# Mutational analysis of a nanobody directed at a MerR family regulator

The target was a MerR family DNA-binding transcriptional regulator from Actinomadura, and the sequence used may represent only one domain of it. The site was a largely helical surface bordered by loops, and the binder was a nanobody (VHH). All structures were modeled, and all binding outcomes were predicted from them rather than measured.

Target sequence: MRIGEVARCAGVSTRAVRYYEEQGLVHADRDHNGYRVYGPESVGLVREIARLLRLGLNTDDVAMFVGCLGRGEPPSGECVDLLRIYSERLGALNERIRALTEVRDRLAAETDRIAEHMADR

Starting nanobody sequence: DVQLVESGGGLVQAGGSLGLSCAASGTISRFNSMGWYRQAPGKQREMVATSSSDGVTAYADSAKGRFTISRDNAKNTVYLQMNSLKPEDTAVYYCNYRVLLGVFGSENYWGQGTQVTVSS

This is the structural model for those sequences.
Amino acid sequence: MRIGEVARCAGVSTRAVRYYEEQGLVHADRDHNGYRVYGPESVGLVREIARLLRLGLNTDDVAMFVGCLGRGEPPSGECVDLLRIYSERLGALNERIRALTEVRDRLAAETDRIAEHMADR
Amino acid sequence: DVQLVESGGGLVQAGGSLGLSCAASGTISRFNSMGWYRQAPGKQREMVATSSSDGVTAYADSAKGRFTISRDNAKNTVYLQMNSLKPEDTAVYYCNYRVLLGVFGSENYWGQGTQVTVSS
Repeated sequence: MRIGEVARCAGVSTRAVRYYEEQGLVHADRDHNGYRVYGPESVGLVREIARLLRLGLNTDDVAMFVGCLGRGEPPSGECVDLLRIYSERLGALNERIRALTEVRDRLAAETDRIAEHMADR
Repeated sequence: DVQLVESGGGLVQAGGSLGLSCAASGTISRFNSMGWYRQAPGKQREMVATSSSDGVTAYADSAKGRFTISRDNAKNTVYLQMNSLKPEDTAVYYCNYRVLLGVFGSENYWGQGTQVTVSS
């Protein structure tokens, strides 16, 4: 599959797919003309990467979740304890969500304050 | 750790049809595809058709319109229906199971291969 087809199927832009590749989250082969070629399994991976990033996760968090979930094996080796990894990452995710929610709430308050000030004029 | 059990293959006349199947067992990953590659004598192994667990398919140009890949996720089994077979389709066909691990790259598992011979 070409990058445009992967992006369309995953519901993301081609720029997003290129960004994920630059971050090492997804890999493409090259055809004889040098064009990026992806297997169809890349669509599900790209879709999941995009979903996690939209929740405010950083690329390291996304890499951890994707890598460990992608193995499909019982917790062992580098994914020493999948439950412990999930618990730690879930905690980090909750802190990120809390932080992003605070930023959103502050911005909403500033927007309302500016709008109220303009209306009083 | 994935094991692949292939079935099908054999000898068929040009213009004929043949079905292949491959069942995967063991630890099944989330971001995977199953499909078929083939290798003719003296040639490099090439992709024929693949299907992701999400139902996304890809075909080689030589297979489009003649071959159909389908997948039963409940059985982790992939099927390749080959129609309008040509002598050029003669090769050993290998089942492939591929899983993506993000920054850790990918893993590939291969079947033993099954001979498909198309006589003129």

Numbering is sequential along each chain and follows no antibody scheme. All mutations were in the binder's complementarity-determining regions (CDRs). Each mutant was made from, and compared with, the best design so far, termed the baseline.

## 1. S52D, R98G and G105W

Together, S52D in CDR2 and R98G and G105W in CDR3 were predicted to leave the binder far less able to bind. No reliable complex was obtained. In the baseline, S52 lay against target P40, R98 formed a salt bridge with target E41, and G105 grazed target H27. Removing the arginine while adding an acid near E41 was plausibly unfavorable, although the bulky tryptophan could also have contributed.

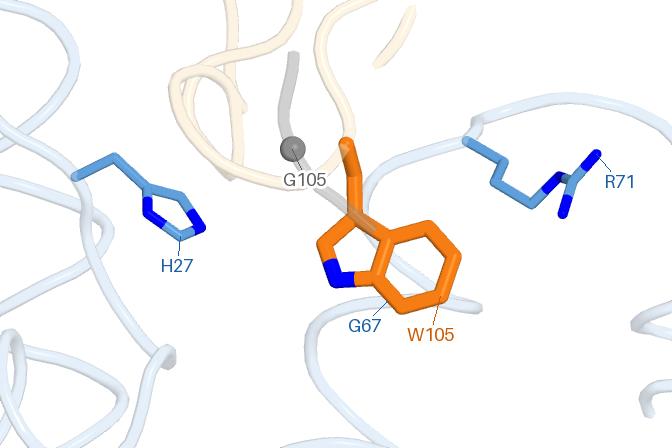
G105W is overlaid on the earlier pose near target H27, G67 and R71, with the old side chain gray, the new one orange and target residues blue. In every panel, a dashed line is a polar contact in that particular model; only those that persist from model to model count as bonds in the text.

## 2. F31G

When F31G was applied to CDR1, predicted binding fell sharply, and the binder could not be placed with confidence. The phenylalanine had rested against target G44, L45, E48, V66 and G70. Glycines leave room for a ring to approach the backbone, while leucine and valine offer hydrophobic contact. This single mutation therefore suggested that F31 anchored the interface.

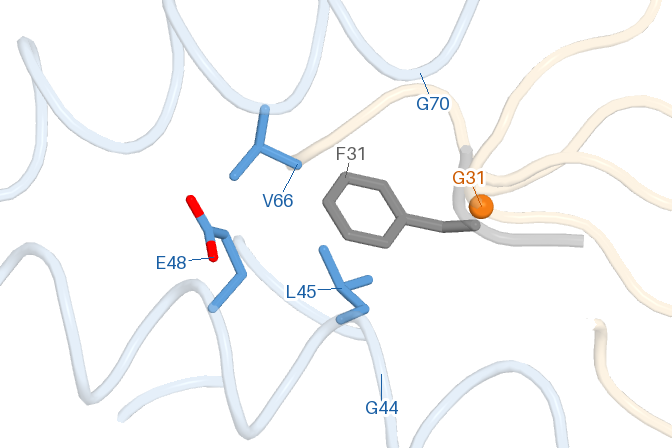
F31G is superimposed on the earlier pose beside target G44, L45, E48, V66 and G70.

## 3. S33Y, S51A and F104V

With S33Y (CDR1), S51A (CDR2) and F104V (CDR3) in place, the binder was predicted to fall far short of the baseline. Its position became uncertain. S33 had hydrogen-bonded to target E41, S51 had brushed target P40, and F104 had covered target G67. Tyrosine may have been too large for the serine's close approach to E41, but its effect was not isolated.

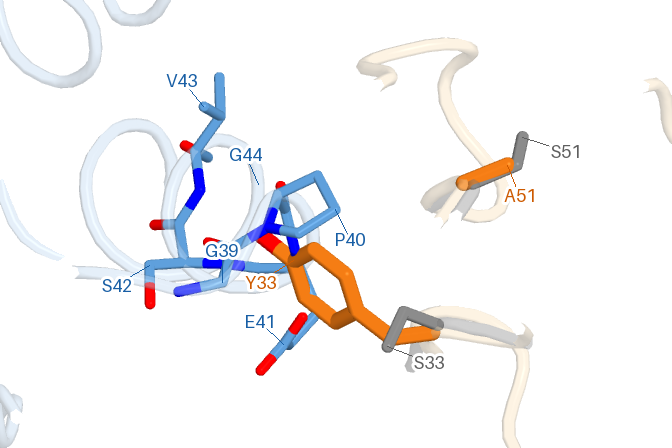
S33Y and S51A are overlaid on the earlier pose near target P40, E41 and S42.

## 4. N32S

The model indicated that N32S, in CDR1, strengthened the interface, and this mutant became the baseline. Both asparagine and serine made only marginal contact with target E41. However, binder F31 gained contact with target L69, and binder R30 no longer lay close to the like-charged target R51. The benefit was probably indirect, with the smaller residue allowing the loop to settle differently.

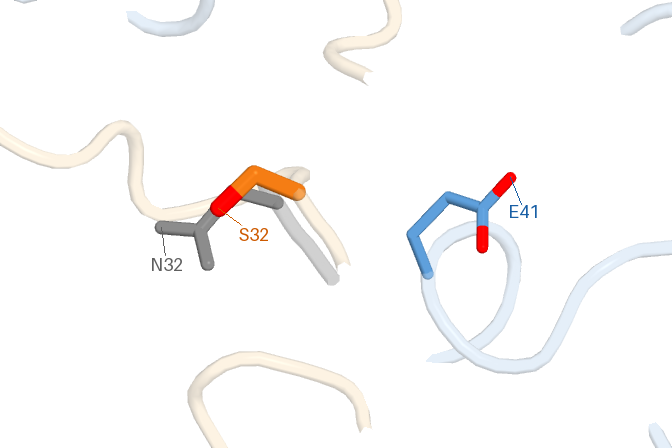
N32S is shown beside target E41.

## 5. S32N, L101R and S106G

The CDR1 reversion S32N, combined with L101R and S106G in CDR3, was expected to leave the binder much less able to bind. No dependable pose emerged. S32 had grazed target E41, L101 had lain against target G70 and R71, and S106 had no stable contact. Since the starting design tolerated N32, suspicion fell on CDR3, where arginine could repel R71 and glycine could loosen the loop.

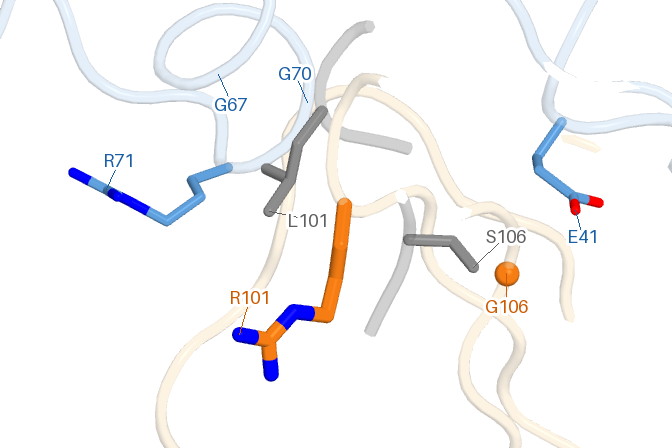
L101R and S106G are shown with target E41, G67, G70 and R71.

## 6. S32P, V99L, G102L and G105S

On introducing S32P in CDR1 with V99L, G102L and G105S in CDR3, computed binding dropped steeply. The complex could not be modeled reliably. S32 and G105 had been peripheral to target E41 and H27, respectively, while V99 contacted target G70 and G102 made a backbone hydrogen bond to H27. Adding a proline and replacing glycines restricts backbone geometry, which may have distorted either loop.

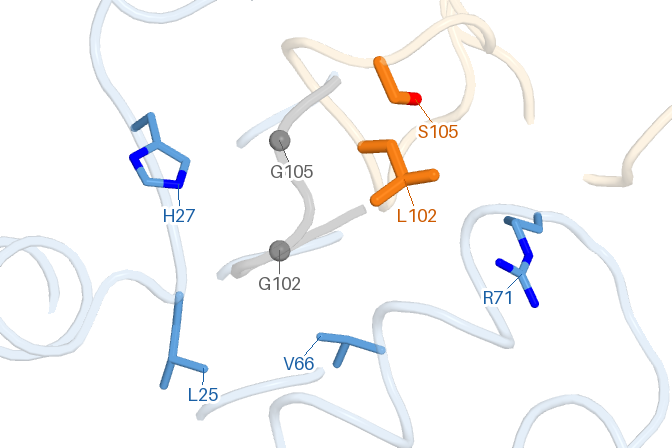
G102L and G105S are superimposed on the earlier pose near target L25, H27, V66 and R71.

## 7. S32G

Carrying S32G in CDR1, the binder underperformed the baseline in the prediction. Glycine, like serine, only skimmed target E41, so the contacts did not explain the decline. Serine may have offered a compromise, being smaller than asparagine but less flexible than glycine.

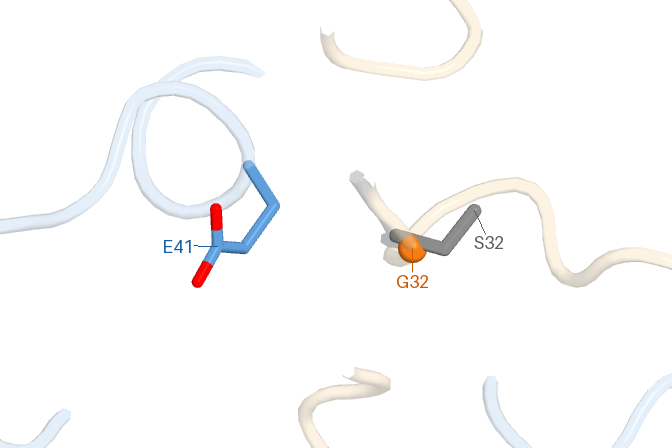
S32G is shown next to target E41.

## 8. V56Y

According to the model, V56Y in CDR2 left the interface about as strong as before, and it was not retained. Valine had contacted target M1, P40 and V43. Tyrosine kept V43, reached target C9 and hydrogen-bonded to target R47, but gave up M1 and P40, while binder F31 lost target G70. These gains and losses apparently cancelled.

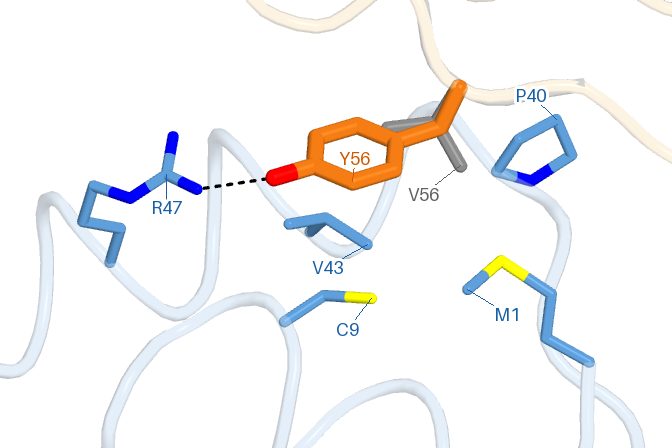
V56Y is shown among target M1, C9, P40, V43 and R47.

## 9. L100E

The CDR3 mutation L100E was predicted to leave the binder less able to bind. Leucine had rested against target E41, S42 and L45. Glutamate gained a hydrogen bond to target H27, but lost S42 and placed its negative charge close to E41. Binder V103 also lost side-chain contact with target G24 and L25. The new bond evidently did not repay the likely repulsion and poorer packing.

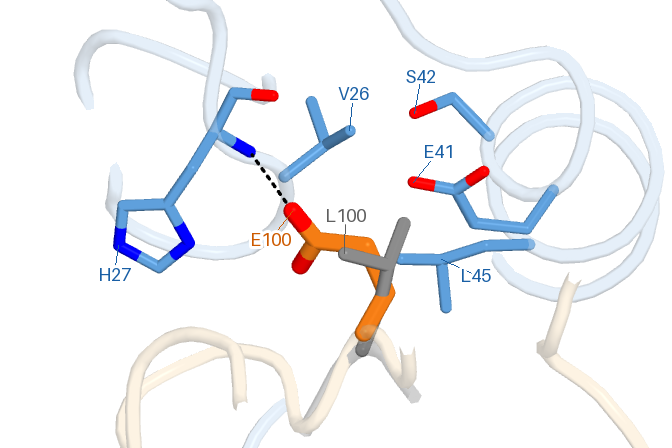
L100E is shown with target H27, E41, S42 and L45.

## 10. F31L, S33R, V56F and R98K

When F31L and S33R (CDR1), V56F (CDR2) and R98K (CDR3) were applied, expected binding went down greatly. No credible arrangement was found. The mutations altered the F31 anchor, the S33 hydrogen bond to target E41, the V56 contacts around target P40, and the salt bridges from R98 to target D29 and E41. Even conservative replacements change shape, since leucine lacks a flat ring and lysine a guanidinium group, but no single cause could be assigned.

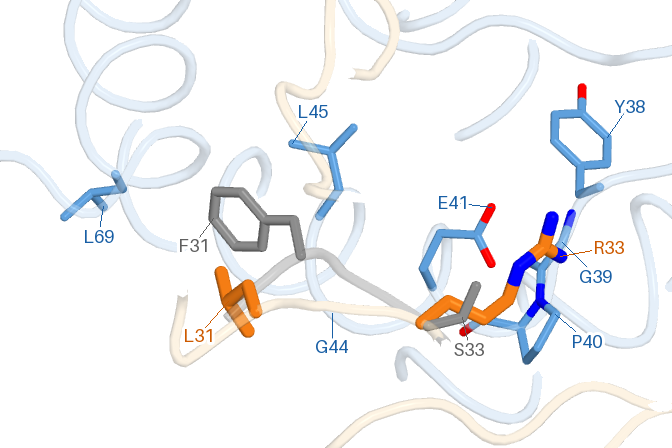
F31L and S33R are overlaid on the earlier pose near target P40, E41, G44, L45 and L69.

## 11. R30Q, T57L and F104L

With R30Q (CDR1), T57L (CDR2) and F104L (CDR3) in place, the binder roughly matched the baseline in predicted binding, and the mutations were not kept. Position 30 exchanged its salt bridge with target E48 for contact with target L69. Position 57 remained marginal to target P40, and position 104 left target G67 and merely brushed target R71. Binder F31 lost target G70, and binder V103 lost packing against target G24 and L25. Neither the salt bridge nor the F104 ring appeared essential.

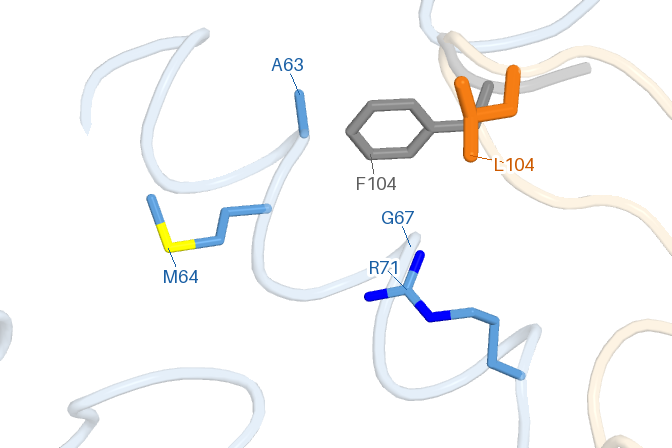
F104L is shown near target A63, M64, G67 and R71.

## 12. F31Y

Modeling indicated that F31Y, in CDR1, weakened the interface. Tyrosine retained target L45, E48, V66, L69 and G70 but lost G44. Binder T27 gained contact with target G72, while binder D1 approached the like-charged target E73. The added hydroxyl may have shifted the ring within its largely nonpolar seat. Taken with F31G, this suggested a preference for an unsubstituted ring.

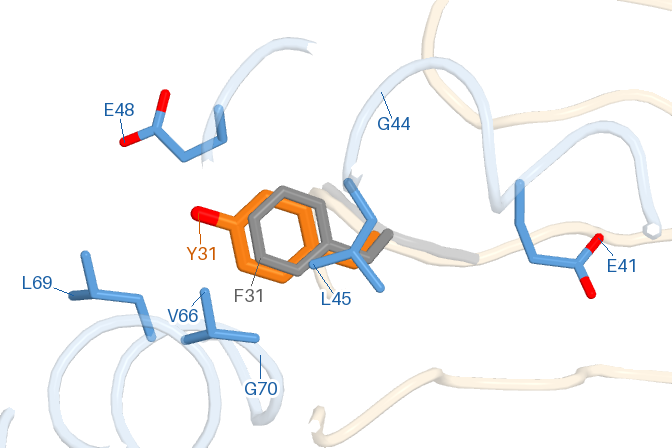
F31Y is shown among target G44, L45, E48, V66, L69 and G70.

## 13. T50S, V56Y and A58V

The CDR2 combination T50S, V56Y and A58V was predicted to leave the binder better able to bind, and it became the baseline. Position 50 stayed against target P40. Y56 again reached target C9 and hydrogen-bonded to target R47, now keeping P40 as well as V43. V58 added target M1 to the P40 contact made by alanine. Because V56Y alone had been neutral, the gain seemed to need one or both accompanying mutations, perhaps with V58 supplying the M1 contact that tyrosine surrendered.

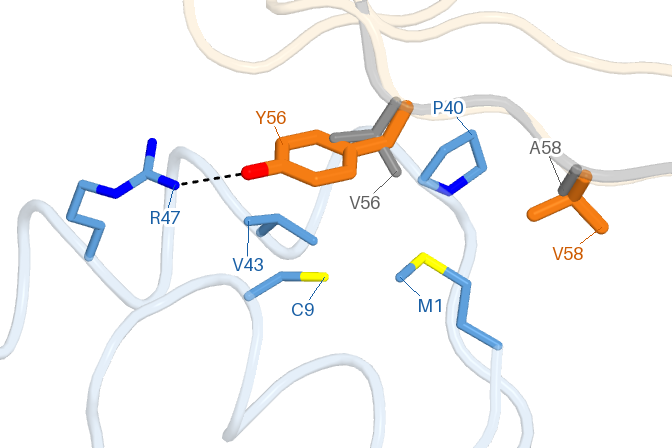
V56Y and A58V are shown with target M1, C9, P40, V43 and R47.

## 14. R30I, S32R, S33N and G105T

Once R30I, S32R and S33N were made in CDR1, with G105T in CDR3, predicted binding declined drastically. The binder had no trustworthy placement. R30 had paired with target E48 and contacted target L69, S33 had hydrogen-bonded to target E41, and S32 and G105 had grazed target E41 and H27, respectively. Enlarging both serines may have crowded E41, although the other mutations could not be excluded.

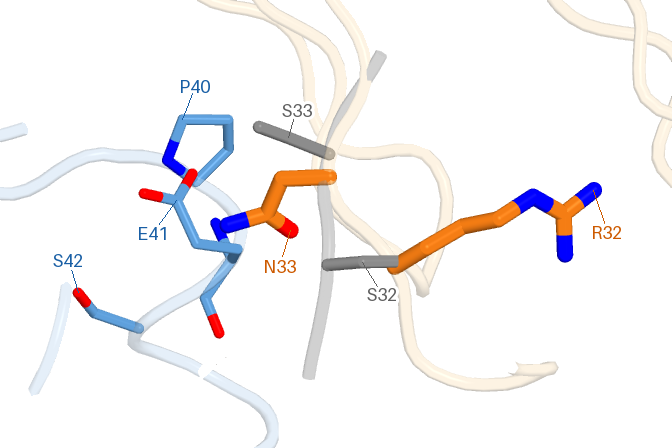
S33N and S32R are superimposed on the earlier pose beside target P40, E41 and S42.

## 15. R30Y, V58R, R98H and G102Y

Bearing R30Y (CDR1), V58R (CDR2), R98H and G102Y (both CDR3), the binder was computed to perform far below the baseline. Its pose was unresolved. Previously, R30 had engaged target E48 and L69, V58 target M1 and P40, R98 target E41, and G102 target H27. Histidine is short and mostly uncharged, so it probably could not sustain the E41 salt bridge. Charge at position 58 and bulk at 102 were also possible liabilities.

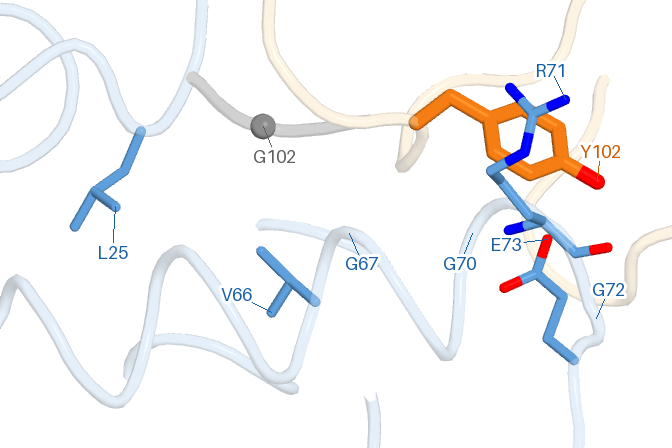
G102Y is overlaid on the earlier pose near target L25, V66, G67, G70 and R71.

## 16. R30Y, S50T and V58A

In the model, R30Y in CDR1 with the CDR2 reversions S50T and V58A weakened the interface. Y30 kept contact with target L69 but lost the salt bridge to target E48. T50 remained against target P40, and A58 held P40 but no longer reached target M1. Binder S52 gained contact with target E41. The decline was consistent with a useful role for V58, without isolating it.

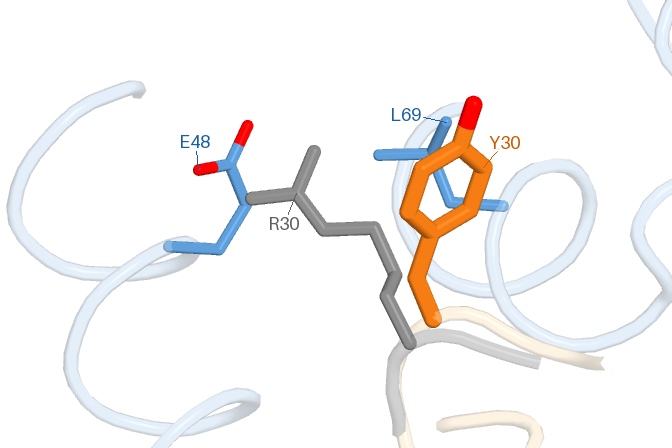
R30Y is shown beside target E48 and L69.

## 17. R30Y, S50T, S53K and F104H

The mutant with R30Y (CDR1), S50T and S53K (CDR2) and F104H (CDR3) was expected to bind the target better, and it became the baseline. Y30 gave up the salt bridge to target E48, but lay against target L69 and G72 and formed a backbone-to-backbone hydrogen bond with L69. T50 stayed on target P40, and binder R98 gained packing against target E41. Position 53 made no stable contact before or after, and H104 lost the faint contacts of phenylalanine with target A63 and G67. Binder V103 released target G24 and L25.

The preceding mutant also carried R30Y and S50T, so the difference lay in retaining V58, adding S53K and F104H, or some combination of these.

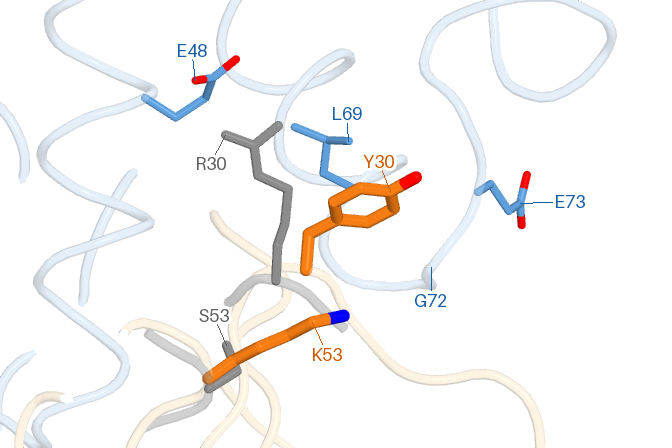
R30Y and S53K are shown with target E48, L69, G72 and E73.

## The final design and the preferences of the target

The best design was mutant 17, which differed from the start by R30Y, N32S, S53K, V56Y, A58V and F104H. It was predicted to bind far better than the starting nanobody, although confidence in its interface was only moderate.

Final sequence: DVQLVESGGGLVQAGGSLGLSCAASGTISYFSSMGWYRQAPGKQREMVATSSKDGYTVYADSAKGRFTISRDNAKNTVYLQMNSLKPEDTAVYYCNYRVLLGVHGSENYWGQGTQVTVSS

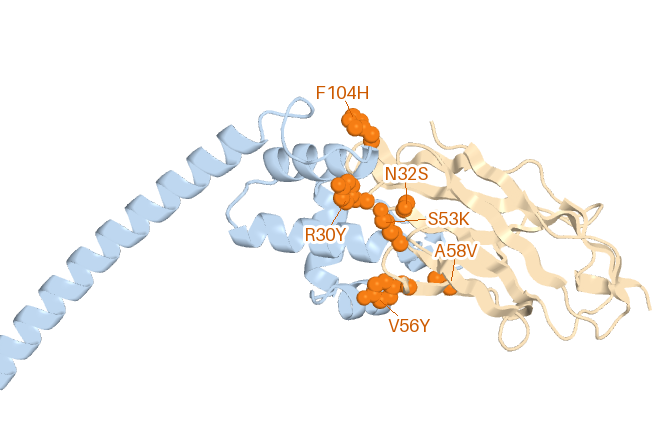
The final complex is shown with the target pale blue, the binder pale orange and the side chains that differ from the start as orange spheres.

The predictions favored phenylalanine at binder position 31, seated against target G44, L45, E48, V66 and L69, with serine beside it at 32. Around target E41, they favored leucine at 100, and every design with a reliable pose kept the hydrogen-bonding S33 and the salt-bridging R98. Such designs also kept L101 and G102, as well as D54, which paired with target R47 and was never varied. The target surface formed by M1, C9, P40, V43 and R47 was best served by Y56 together with the hydrophobic V58. Positions 30 and 104 were more permissive, and the salt bridge to target E48 appeared dispensable.

The predictions argued against removing or hydroxylating the ring at 31, placing glycine at 32, or introducing an acid at 100 beside target E41. Enlarging S33 or G102 and replacing R98 or L101 also appeared risky, although these changes were tested only alongside other mutations.